# Side-chain substitutions at a nanobody interface with a Bacillus YolD-like protein

## The starting interface

The starting design is a 119-residue nanobody (VHH) that sits against a helical face of a YolD-like family protein from Bacillus. All structures and binding changes described here are computed, and none is measured. Residues are numbered sequentially along each chain, without an antibody numbering scheme.

Target sequence: MKFILPEHNEALRQLHLAKKIERLVLSPEQLEEFEYTIATAMSEDLALNFDLFDNRFVREITGKVGYVDHLRKEFKVKDDRGDTNFIRFADILNVKTP

Starting nanobody: EVQLVESGGGLVQPGGSLRLSCAASGFLSMLSQLSWVRQAPGKGLEWVSYIQGVNNEINYADSVKGRFTISRDNSKNTLYLQMNSLRAEDTASYYCAREGLFQDNRVVWGQGTLVTVSS

This is the structural model for those sequences.
């Protein structure tokens, strides 16, 4: 029996909220893997799924990278609704093929 | 794990031309920033030009604009610097450098190739 008490549920909620407001430190190896994944998807015209830190929450975007702004350190991504999204490098928590 | 090797340097008269090559081994992401940087004898490093990513955004130092052209050939995994109208002040060791997209504090350098512009 794994769920017995309301206090247990609240502790999990607080841990989840703390995770949402802390910035994750990504390893150099993870960042190189992200670059590889993104570069490969762009060359093959494939969509990507991004997990983003967005004002205390994790938000998902699925779309194709159309432009890389090295000065602003962001991607221009057209999502599956056809909307344009600007994704800052620093906000990326994970990227993968859908 | 990327390694860079420059070639194409040599002795040339003022007004002459040279084409430098930078061959990469290992995976070279199209998203990486690739640069040429030079060091004149007894002087500090001076950036010359860069090319970024799949967007092919290109920029040059004012001292070389209109004379130097950076390009890359992804099929050969090679960066080029075409140098025209060379001047004595272009005499330097020329290095290629790679910066990863997310890790601009981790630059991979080549060993350099010497360009001497002299009468």
């Amino acid at each position: 029996m794994k769920f017995i008490l309301p206090e247990h549920n609240e502790a999990l909620r607080q841990l989840h909220l703390a995770k949402k407001i802390e910035r994750l430190v990504l390893s150099p190896e993870q960042l190189e893997e992200f670059e590889y994944t993104i570069a490969t998807a762009m060359s093959e015209d494939l969509a990507l799924n991004f997990d983003l830190f967005d004002n205390r929450f994790v938000r998902e975007i699925t779309g194709k990278v159309g432009y890389v702004d090295h000065l602003r350190k962001e991607f221009k991504v057209k999502d599956d609704r056809g909307d344009t999204n600007f994704i800052r490098f620093a906000d990326i928590l994970n990227v993968k093929t859908p | 794990e990327v390694q860079l090797v420059e070639s194409g340097g040599g002795l040339v008269q003022p007004g002459g031309s040279l084409r430098l090559s930078c061959a990469a081994s290992g995976f070279l992401s199209m998203l990486s920033q690739l640069s040429w940087v030079r060091q004149a004898p007894g002087k500090g490093l001076e950036w010359v030009s860069y090319i970024q990513g799949v967007n092919n955004e290109i920029n040059y130092a004012d001292s070389v604009k209109g004379r130097f052209t950076i390009s890359r050939d992804n099929s050969k995994n090679t960066l080029y610097l075409q140098m025209n109208s060379l001047r004595a002040e272009d005499t330097a060791s020329y290095y290629c450098a790679r910066e990863g997209l997310f890790q601009d504090n981790r630059v991979v350098w080549g060993q350099g190739t010497l360009v001497t512009v002299s009468s």

In CDR1, S29 and S32 hydrogen-bond to target E35, F27 rests on target Y36, and binder L31 lies against target E35, I38, A39 and M42. In CDR2, Q52 meets target H70, and N55 contacts target Y67 and the backbone of V68.

CDR3 places L101 and F102 against a hydrophobic patch that includes target F75 and F89, with Q103 beside target P28, L31 and E32. Binder R98 forms salt bridges with target E32 and E35, and binder D104 pairs with target K73. Each round modifies the current lead, meaning the best design so far.

## CDR1, CDR2 and the hydrophobic patch

In round 1, the S32R and N55M pair seems to hurt predicted binding. The variant cannot be placed reliably on the target. Methionine cannot reproduce asparagine's side-chain hydrogen bonding near target V68, and arginine may be too long to replace serine beside target E35, but the two effects are not separable.

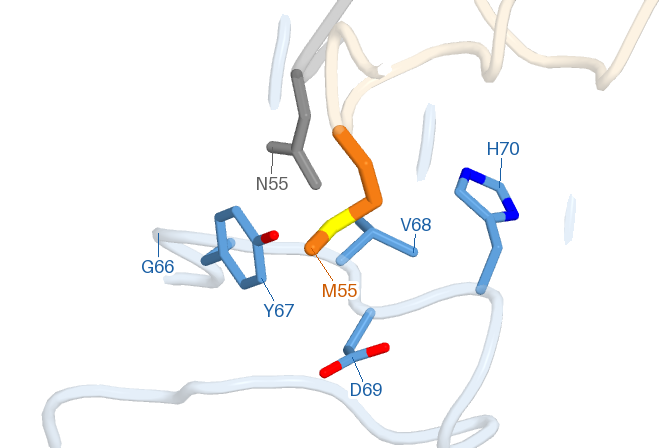
N55M overlaid on the earlier pose near target Y67 and V68, with the old side chain gray, the new one orange and target residues blue. Only one of the repeated predictions is pictured each time, with dashes for its possible hydrogen bonds; the discussion ignores those that don't recur across predictions.

Introduced into the current lead in round 2, G53V and L101I produce no net change in predicted binding. V53 makes no lasting contact, while I101 keeps target E35, F75 and F89 but loses the backbone hydrogen bond to E35. As the pose shifts, binder S32 releases target E35 and N55 leaves target Y67, while binder M30 and L31 reach target M42 and V68, respectively. These changes may offset one another, and the lead is unchanged.

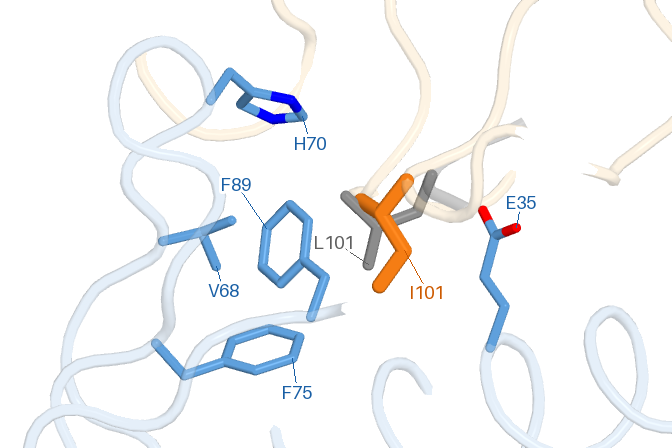
L101I beside target E35, F75 and F89.

The binder with L101K, in round 3, is expected to bind far less avidly than the current lead. No dependable pose emerges. Leucine lies against target F75 and F89, and burying a charge among these rings is probably costly even with target E35 nearby.

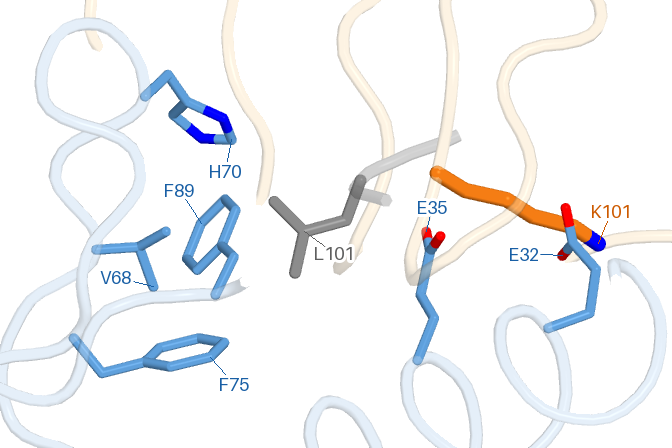
L101K overlaid on the earlier pose near target E35, F75 and F89.

With Q52N in round 4, predicted binding is comparable. The shorter amide still lies against target H70, suggesting that this contact does not need glutamine's full length. The lead keeps Q52.

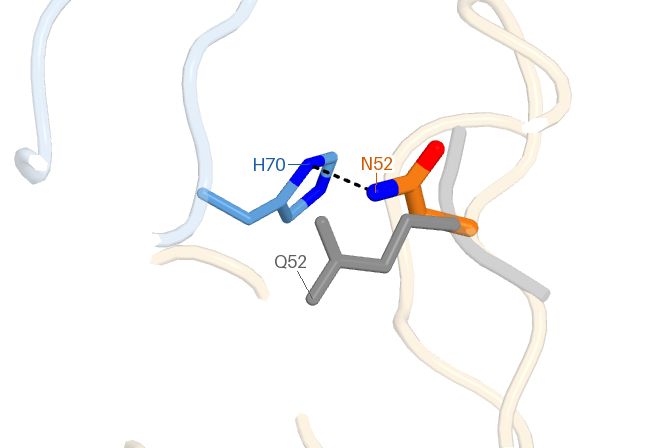
Q52N beside target H70.

In round 5, E57F, G100K and L101W together appear to weaken modelled binding, and they are dropped. The pose is uncertain. Binder E57 has no stable contact to lose, but G100 grazes target E35 and L101 fills the patch, so added bulk at either CDR3 position could crowd the interface.

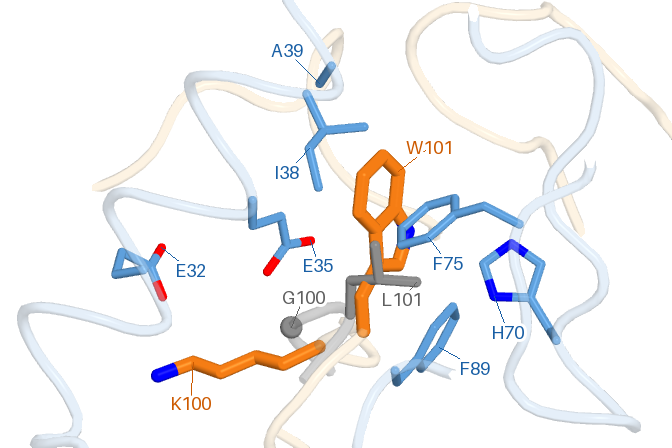
L101W and G100K near target E32, E35, F75 and F89.

Introduced in round 6, L31M produces a predicted loss in binding and is rejected. The model finds no convincing placement. The binder's branched leucine fits against target I38, A39 and M42, and the longer, more flexible methionine presumably matches that surface less well.

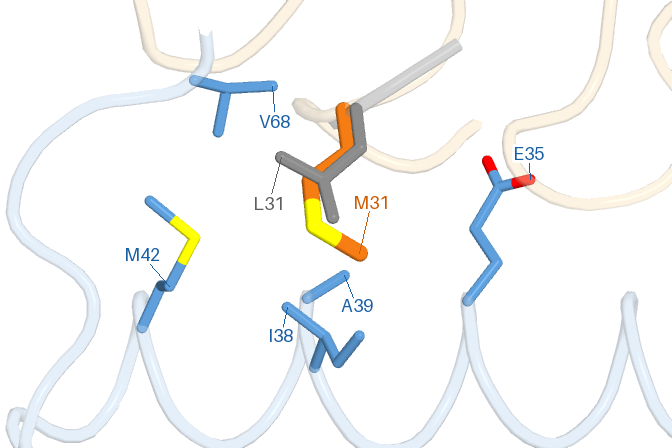
Binder L31M overlaid on the earlier pose near target I38, A39 and M42.

The round 7 binder, with G100H and L101N, is expected to bind far less avidly than the current lead. It too lacks a reliable pose. A polar amide probably suits target F75 and F89 poorly, although histidine may also be an obstruction beside target E35.

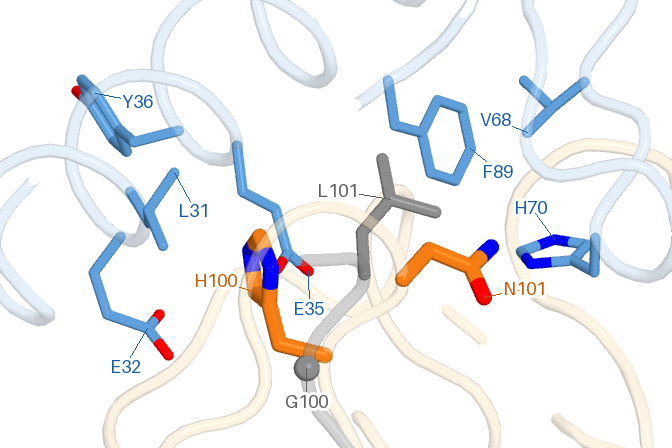
L101N and G100H overlaid on the earlier pose near target E32, E35 and F89.

If N55Y and L101I are made in round 8, binding is predicted to be better, and this variant becomes the lead. Y55 keeps the contact with target Y67 and hydrogen-bonds to the backbone of target G66 in place of V68. I101 preserves leucine's contacts, including the backbone bond to target E35, and adds target H70. Tyrosine offers both a ring and a hydrogen-bonding group, and isoleucine keeps the patch hydrophobic, but neither can be credited alone.

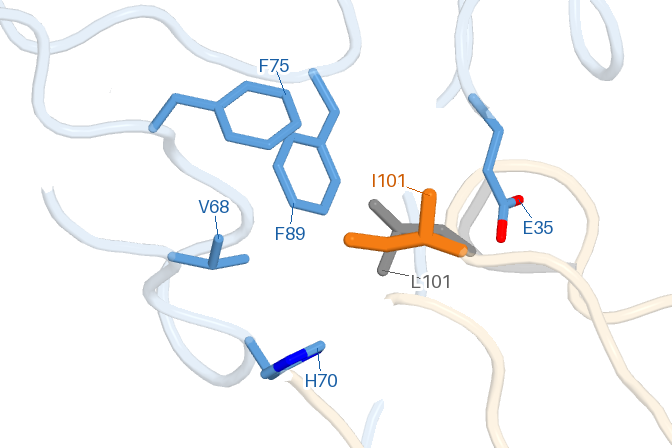
L101I near target E35, H70, F75 and F89, with the old binder overlaid on the new pose.

## The H70 surface and the helix around E35

In round 9, Q52F with N105Y seems to help predicted binding, and both are carried forward. F52 gives up glutamine's hydrogen bond to target H70 but lies against both H70 and V68, a plausible setting for an aromatic ring. Y105 only brushes target P28 and L31. The pose shifts, moving Y55 from target G66 to V68, bonding E57 to target H70 and breaking a bond from Q103 to the backbone of target P28.

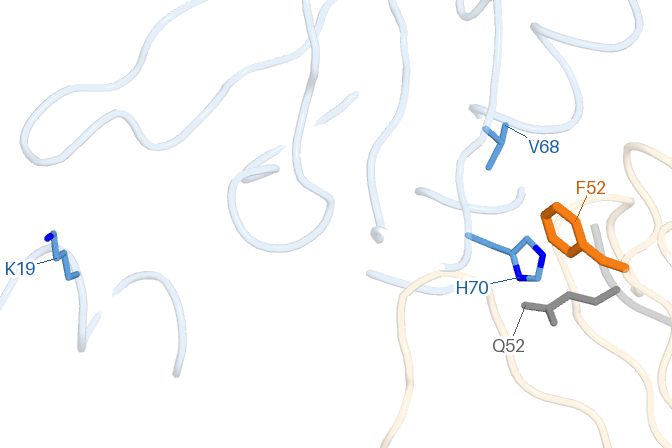
Q52F beside target V68 and H70.

Introduced together in round 10, R98T, F102I and Q103S produce a large predicted loss in binding. T98 abandons the salt bridges with target E32 and E35, and I102 no longer reaches target F34 or I92. In the shifted pose, S103 and the I102 backbone hydrogen-bond to target E35, while binder S32 releases it. The new bonds apparently cannot make up for the lost charge pairing and aromatic bulk.

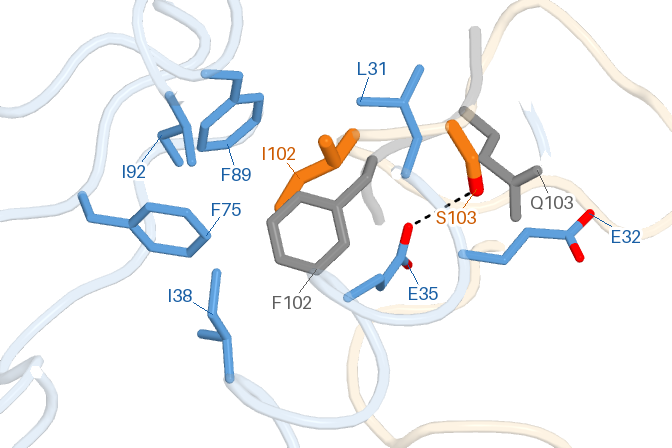
F102I and Q103S near target L31, E35, F75 and F89, with the old binder overlaid on the new pose.

The binder with M30S and E57I, in round 11, is expected to bind less avidly, so the lead stands. Position 30 barely engages the target with either side chain. Isoleucine cannot maintain the hydrogen bond from E57 to target H70, and binder I101 also loses H70, which makes that surface the likelier source of the decline.

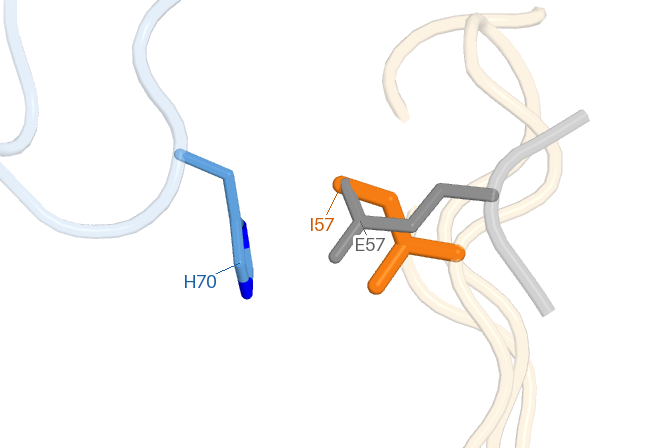
E57I beside target H70.

If Q103L, R106F and V107T are made in round 12, predicted binding improves, and the variant takes the lead. Q103 by now has no stable contact, whereas L103 settles against target P28 and E32. F106 gives up arginine's contact with P28, and position 107 remains uninvolved. Binder M30 also closes on target A39 and M42. Added nonpolar contact is a reasonable explanation, though no substitution is isolated.

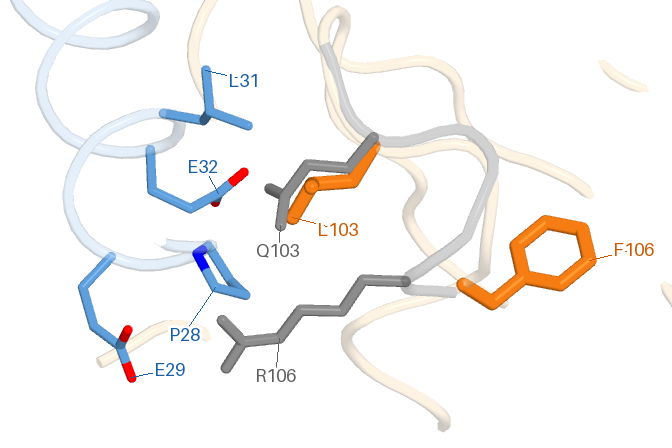
Q103L and R106F near target P28, L31 and E32.

## The CDR3 loop and its flanking contacts

In round 13, G100H with F102V seems to hurt predicted binding severely. The variant has no trustworthy pose. Valine is probably too small for the pocket that F102 occupies among target L31, F34, I38, F75, F89 and I92, and histidine may crowd target E32 and E35.

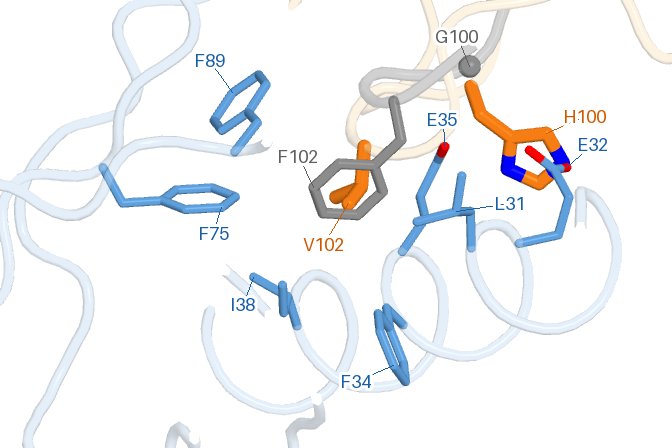
F102V and G100H overlaid on the earlier pose near target F34, E35, F75 and F89.

Introduced in round 14, F27E and L31Y likewise produce a large predicted loss and an unresolved pose. Glutamate replaces the ring resting on target Y36 and brings negative charge toward an acidic helix. Tyrosine may overfill the space beside target I38, A39 and V68. As with methionine, this suggests a narrow shape preference at binder position 31, though here the effect is not isolated.

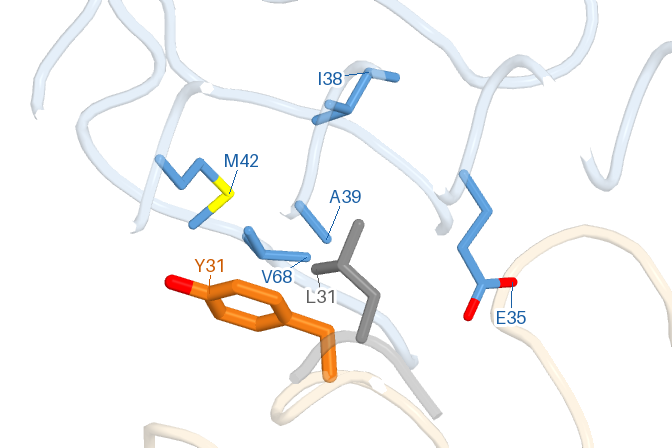
Binder L31Y overlaid on the earlier pose near target I38, A39 and V68.

The binder with E99K, in round 15, is expected to bind more avidly and becomes the lead. Neither side chain has a stable target contact, and the only gain is renewed contact between binder F52 and target V68. The contacts do not explain the result well. Charge reversal might favor approach to the acidic helix or alter the loop's conformation.

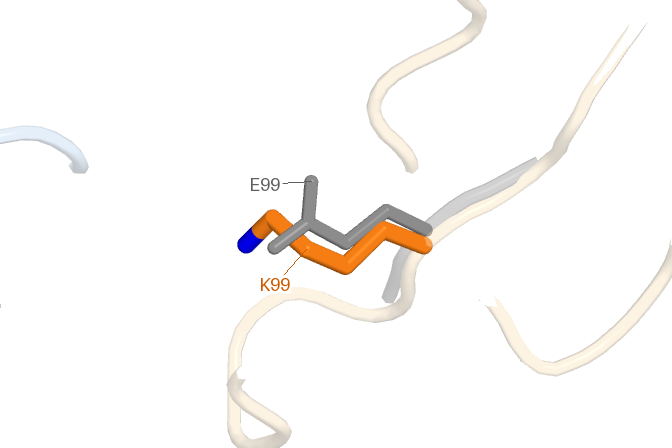
E99K, with no target residue close enough to be drawn.

If F102W is made in round 16, predicted binding is far poorer. Tryptophan keeps target L31, F34, I38 and I92 but loses E35, F75 and F89. Although binder I101 picks up F75, it loses E35, while L103 leaves target P28 and F52 leaves target V68. The larger ring apparently seats poorly and disturbs neighboring contacts, so aromatic character alone seems insufficient.

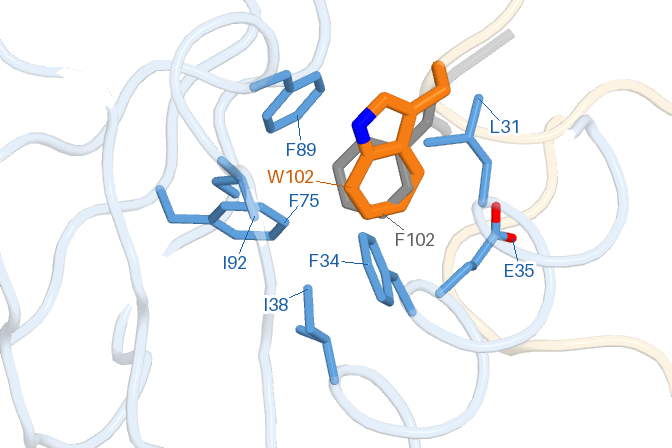
F102W among target L31, F34, I38, F75 and F89.

In round 17, Y50K, I101P and L103W together appear to weaken modelled binding sharply and are rejected. K50 loses tyrosine's contact with target H70. P101, which has no backbone NH, loses the hydrogen bond to target E35 as well as contact with H70. W103 adds target L31, but binder F102 withdraws from target I38 and I92, and E57 loses its close contact with H70. Disruption of both the pocket and the H70 surface probably outweighs the added contact.

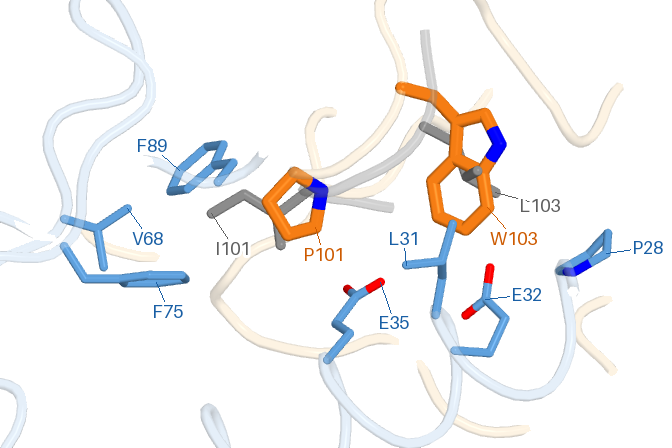
I101P and L103W near target P28, L31, E35 and F89.

## The resulting interface

The best design is the round 15 lead, carrying Q52F, N55Y, E99K, L101I, Q103L, N105Y, R106F and V107T. Its predicted binding is far better than that of the starting design, and its interface is modelled with confidence.

Final nanobody: EVQLVESGGGLVQPGGSLRLSCAASGFLSMLSQLSWVRQAPGKGLEWVSYIFGVYNEINYADSVKGRFTISRDNSKNTLYLQMNSLRAEDTASYYCARKGIFLDYFTVWGQGTLVTVSS

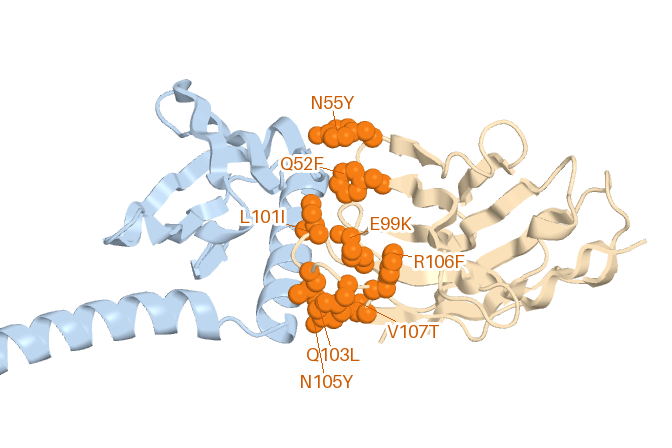
The final complex, with the target pale blue, the binder pale orange and side chains that differ from the start as orange spheres.

The predictions favor a closely fitted hydrophobic core. Binder position 102 prefers phenylalanine in the pocket lined by target F34, I38, F75, F89 and I92. Position 101 suits isoleucine or leucine, and position 31 suits leucine against target I38, A39 and M42.

Around this core, the favored designs keep binder S29 and S32 hydrogen-bonded to target E35, R98 paired with target E32 and E35, and D104 paired with target K73. Aromatic residues at binder positions 50, 52 and 55, together with E57, cover target Y67, V68 and H70. Binder F27 rests on target Y36 and L103 on target P28, while lysine is preferred to glutamate at position 99 without direct contact.

The clearest substitutions to avoid are lysine at binder position 101, tryptophan at 102 and methionine at 31. On the weaker evidence of combined substitutions, the predictions also disfavor bulk at 100, smaller side chains at 102, asparagine, tryptophan or proline at 101, and removal of R98.